User: The target is an AraC family transcriptional regulator from Bacteroidota, possibly one domain of it, and the starting binder is a nanobody. Each chain is numbered sequentially.
Target sequence: MNKNYMFNVSVDAFARLTGRSLSGFKRDFSKIFKMAPKQWLKEKRLKEAYYLIKTQDKKPSDIYLDLGFENLSHFYSSFKKKFGITTTEV
Starting nanobody, the first template: EVQLVESGGGLVQPGGSLRLSCVGSGRLDLYLFMGWYRQAPGQEPEFLARIFSNGVTEYADSVKGRFTISRDLAKSTVYLQMDYLKPEDTAVYYCNALDVLRVRKAWGQGTQVTVSS

Predicted complex (target, then binder):
Amino acid sequence: MNKNYMFNVSVDAFARLTGRSLSGFKRDFSKIFKMAPKQWLKEKRLKEAYYLIKTQDKKPSDIYLDLGFENLSHFYSSFKKKFGITTTEV
Amino acid sequence: EVQLVESGGGLVQPGGSLRLSCVGSGRLDLYLFMGWYRQAPGQEPEFLARIFSNGVTEYADSVKGRFTISRDLAKSTVYLQMDYLKPEDTAVYYCNALDVLRVRKAWGQGTQVTVSS
């Protein structure tokens, strides 16, 4: 299974909800945000994870699937790459 | 659930101006964009303008140059400034937002704008 599968599903839905083809959406999005939609969405969901852990004491094991990560190991590595600290250091 | 509340509609004379407001209940960074549509009786809904989370705007050709979308991040509010209003601008105006986490559009209940002498 592609490790970005759930992010790809969300990007497909964004294209539909904006009335664009997938390729058109990706092109327009990259012009607007200077970043691919999949990468942008991952970063947004990691920021949400930080918020949930810091302010609501949520456990990574309870949230990572809803944020589109396929397994907890990939969530932890992505989180540390983005923030420079582990979820326990938050 | 994100809630959006529009205000600022009313009756205005042709050539006049009106500013609509939309207050969101959630954090604005949770939206890909916020924007405005309108619907006149018997017509299909029409896209007007949207502002993306990074501040970039898009406008429908029909309103470009007359309508301006803006936002106030501190107040979680998006505005639609409407200038040089015409009778054909008469409609219910709706705020919407694309929720990044739930991957769905949220809509306000609408505010009536009537352009009449």
Structures and binding outcomes here are all computed, not measured, so experiments could disagree. Take N54I + V100Q first. In the template, N54 (CDR2) uses its side chain to H-bond the target's I32 backbone and also touches F33, while V100 (CDR3) sits against the target's F14 and W40. Does the pair compromise binding relative to the template?

Advisor: Yes, the predicted loss is large, and the model finds no reliable placement for the design. Isoleucine cannot make N54's side-chain H-bond, and glutamine puts a polar group where V100 met nonpolar residues. Either could contribute; the pair doesn't separate them.

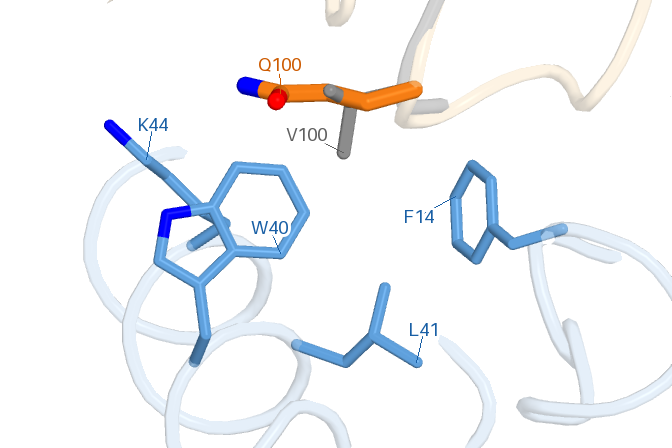
V100Q near the target's F14, W40, L41 and K44, with the old side chain in gray, the new one in orange and target residues in blue. Here and below, any dashes link polar atoms that lie close in one sampled model; the text counts only contacts that most of the models share.

User: Back to the template, then, with L32D + R50Y + F52L. L32 (CDR1) packs among the target's F25, F29, F33 and W40. R50 (CDR2) lies near the target's R20, a like charge, and F52 (CDR2) covers I32 and F33. What would you expect?

Advisor: Expect much weaker binding, by prediction. No dependable pose remains. The likeliest problem is L32D, which would place a negative charge among aromatic residues, though the three mutations were only modelled together.

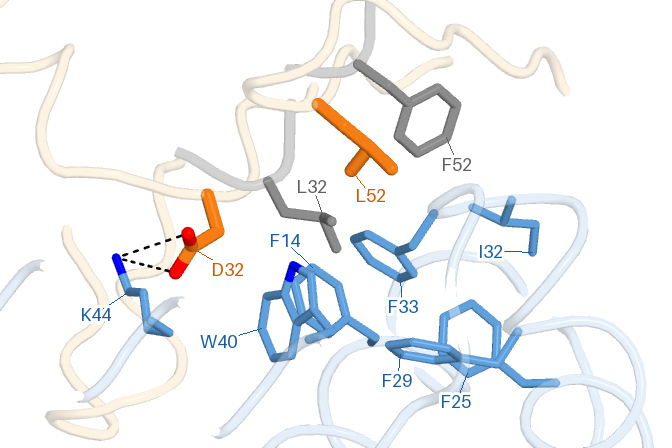
L32D and F52L beside the target's F14, F25, F29, I32, F33, W40 and K44.

User: Evaluate the effect of F52W alone on affinity. F52 still rests on the target's I32 and F33.

Advisor: Affinity is predicted to increase, so F52W joins the template. W52 touches the same two target residues. Elsewhere, L32 now reaches the target's F14, and V100's backbone H-bonds to R45. Tryptophan's larger aromatic surface probably suits this nonpolar patch.

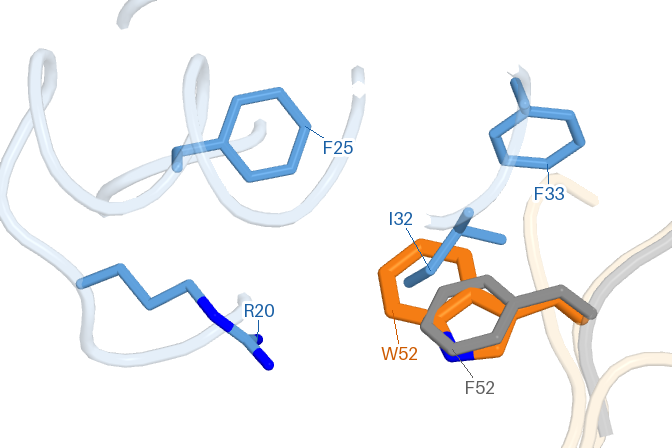
F52W facing the target's R20, F25, I32 and F33.

User: With W52 in place, try two CDR3 mutations, L98F + L101W. L98 packs on the target's F14 and L17; L101 lies along E48. Does this compromise binding?

Advisor: Yes, binding is predicted to be weaker, though a pose survives. F98 keeps F14 and L17 and adds T18, while W101 leaves E48 for M6, K44 and R45. V100's backbone H-bond to R45 disappears. The added bulk may have shifted the loop, but the design can't say which mutation matters more.

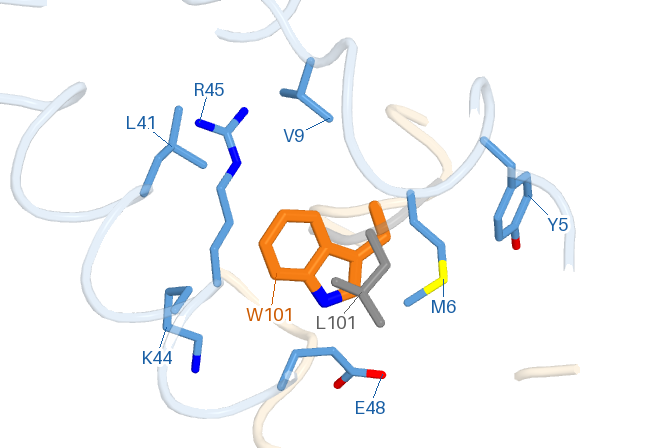
L101W among the target's Y5, M6, V9, L41, K44, R45 and E48.

User: The template keeps both leucines. Now L30F + L32F, both in CDR1. L30 only grazes the target's E48, whereas L32 is surrounded by F14, F25, F29, F33 and W40. What would you expect?

Advisor: Expect far weaker binding, according to the model, which can't place this design with confidence. L32 already has many neighbors, so a bulkier phenylalanine may not fit there. L30F could also contribute.

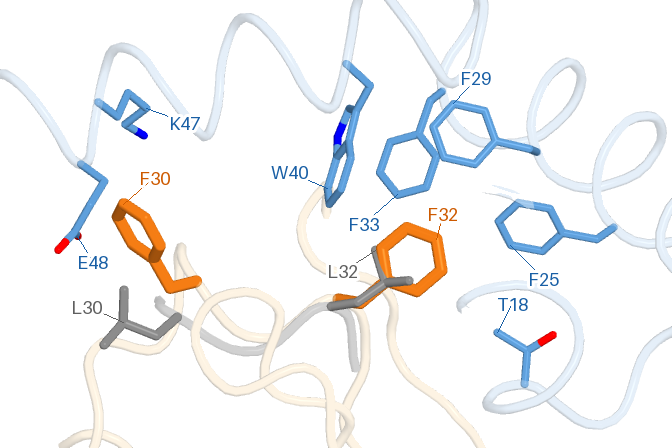
L30F and L32F near the target's T18, F25, F29, F33, W40, K47 and E48.

User: Evaluate V103A, a single CDR3 mutation. V103 packs against the target's S10 and F14.

Advisor: Affinity is predicted to decrease, plainly but not drastically. A103 holds F14 and swaps S10 for V9. L101 gains F7, but L32 loses F14 and V100's backbone loses its H-bond to R45. Alanine offers less nonpolar surface than valine, a plausible reason for the drop.

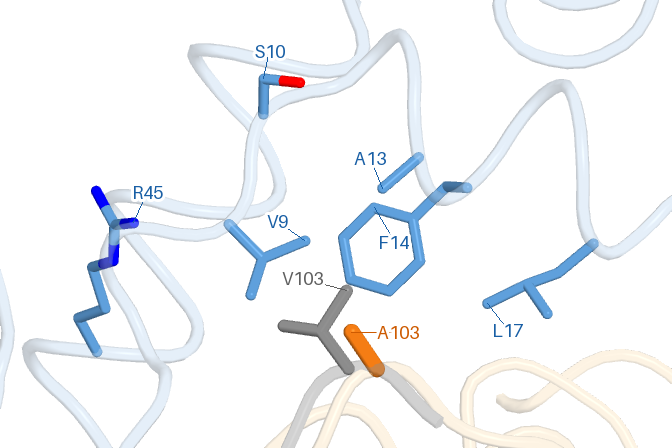
V103A by the target's V9, S10, A13, F14, L17 and R45.

User: So V103 stays. What about N54Y + E58D + V103N? N54 has its side-chain H-bond to the I32 backbone and its contact with F33, E58 (CDR2) forms a salt bridge with the target's R20, and V103 touches S10 and F14. Does the trio compromise binding?

Advisor: Yes, severely, in the model's estimate, with no trustworthy pose. Aspartate keeps E58's charge but is shorter, and asparagine is more polar than valine beside F14. Those are possible causes, as is the bulk of Y54; the combination hides their shares.

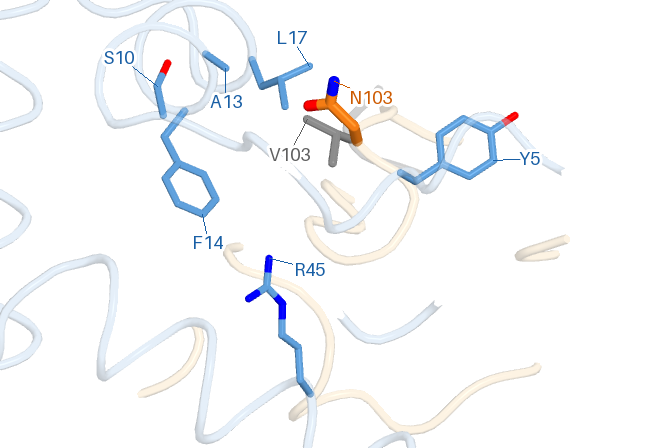
V103N with the target's Y5, S10, A13, F14, L17 and R45.

User: From the same template, W52L + N54I. W52 covers the target's I32 and F33, next to N54 with its H-bond to the I32 backbone. What would you expect?

Advisor: Expect a large predicted loss of binding. The interface is no longer modelled with any certainty. Leucine gives up tryptophan's aromatic surface, and isoleucine gives up the side-chain H-bond, so both changes plausibly hurt.

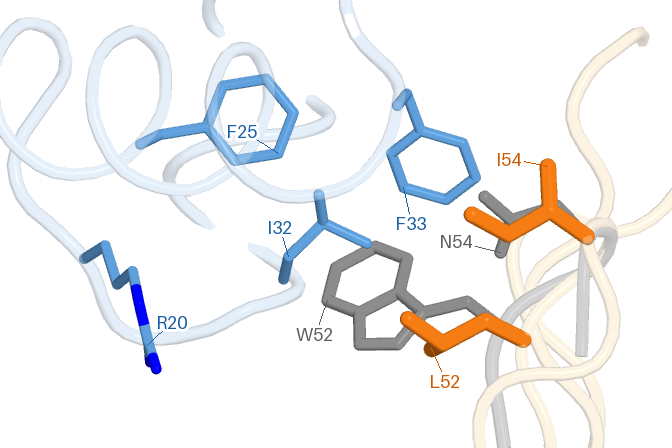
W52L and N54I against the target's R20, F25, I32 and F33.

User: Evaluate R27D + V56A + E58Y. R27 (CDR1) pairs with the target's E48 in a salt bridge and packs on Y51. V56 (CDR2) touches I32, and E58 has its salt bridge to R20.

Advisor: Affinity is predicted to fall sharply, and the pose becomes unreliable. R27D would set a negative charge facing the target's negative E48, while E58Y removes the charge that pairs with R20. Losing both attractions is a likely explanation, with V56A's part unknown.

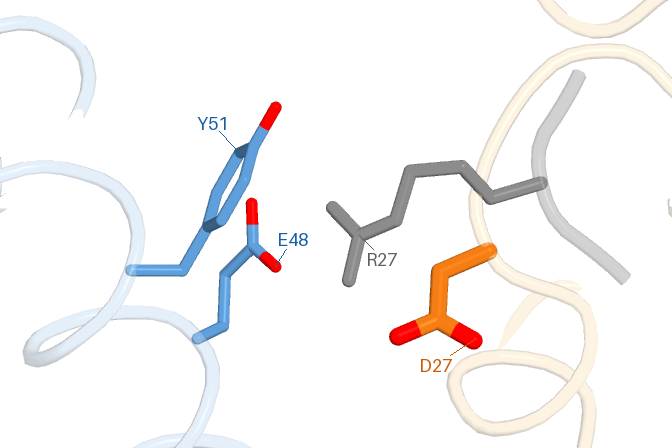
R27D opposite the target's E48 and Y51.

User: Next, D29S + S53N. D29 (CDR1) H-bonds to the target's K44 through its backbone, and S53 (CDR2) makes only slight contact with F33 and W40. Does the pair compromise binding?

Advisor: No, it's a predicted improvement, and both mutations enter the template. S29 keeps the backbone H-bond. N53 packs on F33 and W40 and H-bonds to K44, while L30 now packs on E48. E58's salt bridge with R20 is lost, yet the design still comes out ahead. Asparagine's longer polar side chain probably helps, though D29S may share the credit.

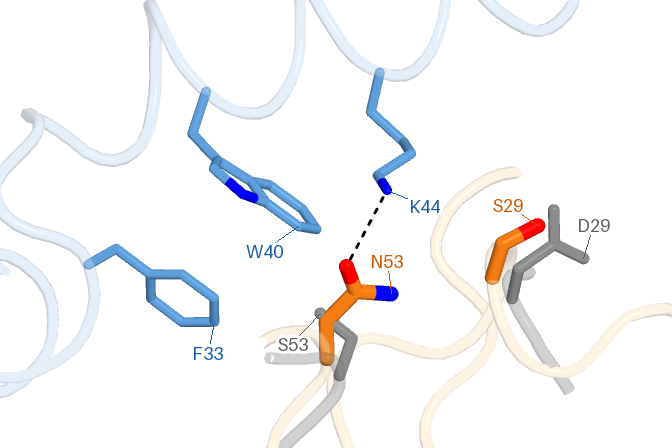
D29S and S53N around the target's F33, W40 and K44.

User: On that updated template, R27I + L32I. R27 still has its salt bridge to E48 and its contact with Y51; L32 still sits among F14, F25, F29, F33 and W40. What would you expect?

Advisor: Expect much weaker binding, as modelled, with no settled pose. Isoleucine has no charge to pair with E48. At position 32 it is as greasy as leucine but branched differently, so shape may matter there too. The two effects can't be separated.

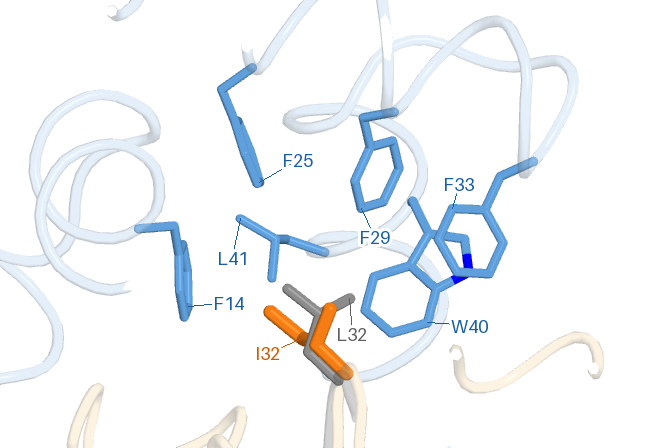
L32I within the target's F14, F25, F29, F33, W40 and L41.

User: Evaluate F33M + L98K. The binder's F33 (CDR1) packs on the target's T18, and L98 on F14 and L17.

Advisor: Affinity is predicted to drop heavily, and the model commits to no pose. L98K would bring a positive charge to a nonpolar spot, a reasonable suspect. F33M also swaps an aromatic ring for a flexible chain, so the blame stays shared.

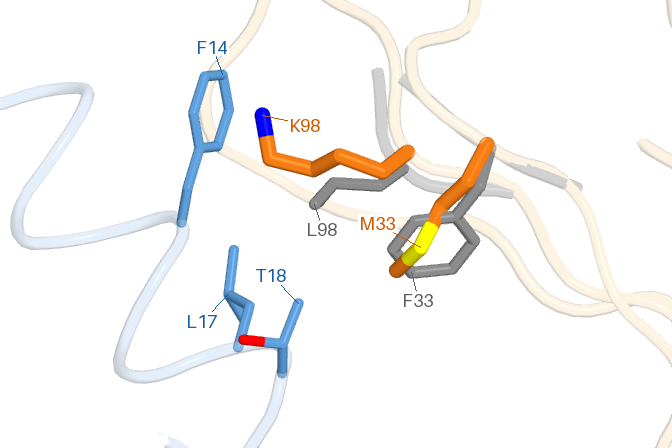
F33M and L98K, laid onto the earlier design's pose, near the target's F14, L17 and T18.

User: Leaving those alone, consider D99S + L101I in CDR3. D99 just brushes the target's F14. L101 H-bonds to R45 through its backbone and packs on R45 and E48. Does this compromise binding?

Advisor: No, binding is predicted to improve, and the template takes on both. S99 still only brushes F14. I101 keeps the backbone H-bond and the E48 contact, trading its packing on R45 for L67, and V100 regains F14. Isoleucine's nonpolar contact with L67 may help, but D99S came along with it.

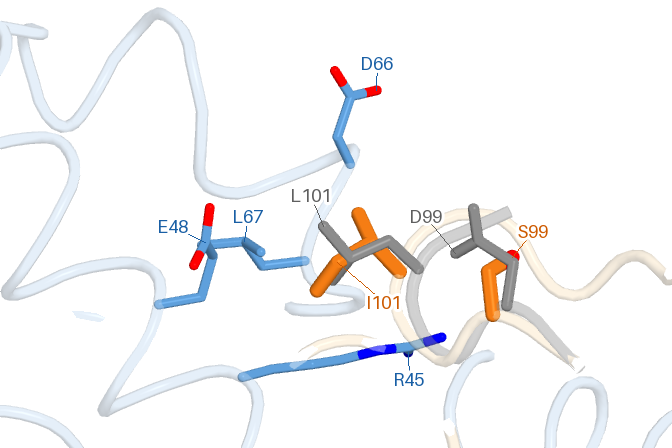
D99S and L101I close to the target's R45, E48, D66 and L67.

User: Now L98A + R102S + K105E, again all CDR3. L98 packs on the target's F14 and L17, R102 has no steady contact, and K105's side chain H-bonds to the L17 backbone. What would you expect?

Advisor: Expect stronger binding, by prediction, so all three are carried forward. A98 keeps only F14, S102 still touches nothing steadily, and E105 packs on L17 without the H-bond. Elsewhere, R50 gains T18, W52 gains F25, and E58 recovers its salt bridge with R20, while L32 loses F25 and V100 loses F14. These mixed changes don't reveal which mutation helps.

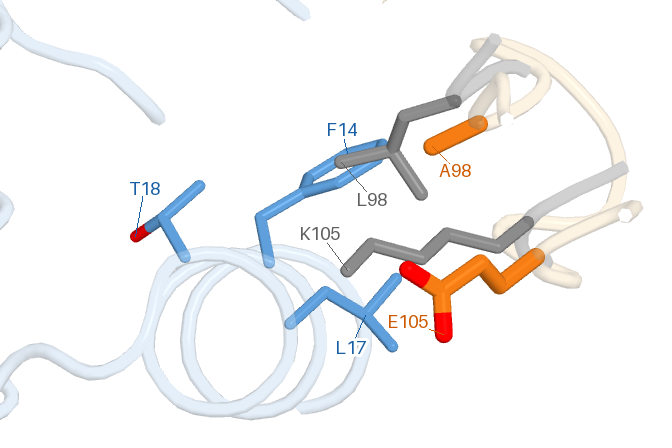
L98A and K105E beside the target's F14, L17 and T18.

User: Evaluate R27F + L30R + N54W on this template. R27 holds E48 and Y51, L30 packs on E48, and N54 keeps its side-chain H-bond to the I32 backbone plus F33.

Advisor: Affinity is predicted to collapse, with the pose left uncertain. R27F removes a charge that pairs with E48; L30R adds one nearby, but evidently doesn't rescue the design. Tryptophan at 54 is also far bulkier than asparagine. Any of these could be involved.

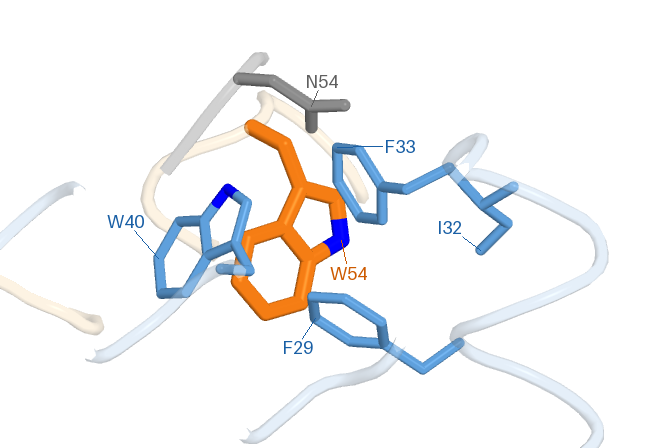
N54W next to the target's F29, I32, F33 and W40.

User: And a gentler-looking set, R27K + N53D + E58D? R27 and E58 have their salt bridges to E48 and R20, and N53 packs on F33 and W40 while H-bonding to K44. Does it compromise binding?

Advisor: Yes, by a large predicted margin, and no confident placement emerges. Charge is preserved at 27 and 58, so charge alone seems not to be enough. The changed side-chain sizes may matter, but the contacts can't show which mutation does the damage.

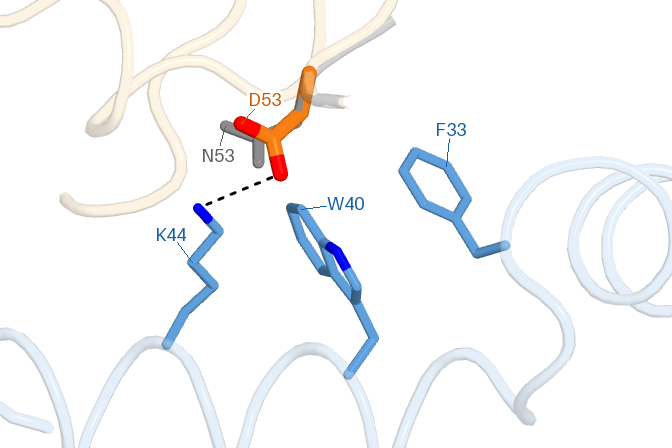
N53D by the target's F33, W40 and K44.

User: Which design is the best overall?

Advisor: The template formed with L98A + R102S + K105E. It also carries F52W, D29S, S53N, D99S and L101I, and its predicted binding is far stronger than the starting nanobody's.
Final nanobody: EVQLVESGGGLVQPGGSLRLSCVGSGRLSLYLFMGWYRQAPGQEPEFLARIWNNGVTEYADSVKGRFTISRDLAKSTVYLQMDYLKPEDTAVYYCNAASVISVREAWGQGTQVTVSS

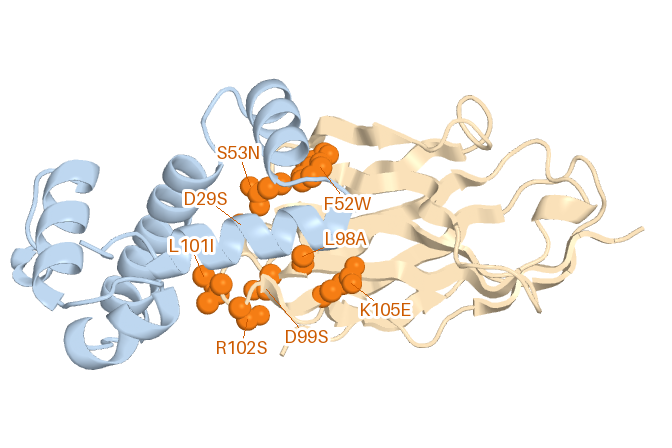
The whole final complex, with the target in pale blue, the binder in pale orange and the side chains that differ from the start as orange spheres.

User: What does this target want from a binder?

Advisor: The predictions favor a nonpolar core with polar anchors around it. At 52, a large aromatic is best supported: F52W helped on its own. At 103, valine beats alanine, also tested alone. L32 fills the pocket lined by F14, F29, F33 and W40; aspartate, phenylalanine and isoleucine there all appeared in failing combinations, so leucine is the safer choice.

Around that core, keep R27 for E48, N54 for the I32 backbone and E58 for R20. Every design that changed one of them was predicted to be far worse, even with lysine at 27 or aspartate at 58, but always alongside other mutations. E58's salt bridge is not strictly essential, since one improvement came without it. Asparagine at 53 looks useful for F33, W40 and K44.

In CDR3, favor modest nonpolar side chains: alanine at 98, valine at 100 and isoleucine at 101, though the gains at 98 and 101 came in combinations. Glutamate at 105 is at least tolerated. Be wary of charge in the nonpolar core, and of extra bulk at 32, 54, 98 and 101.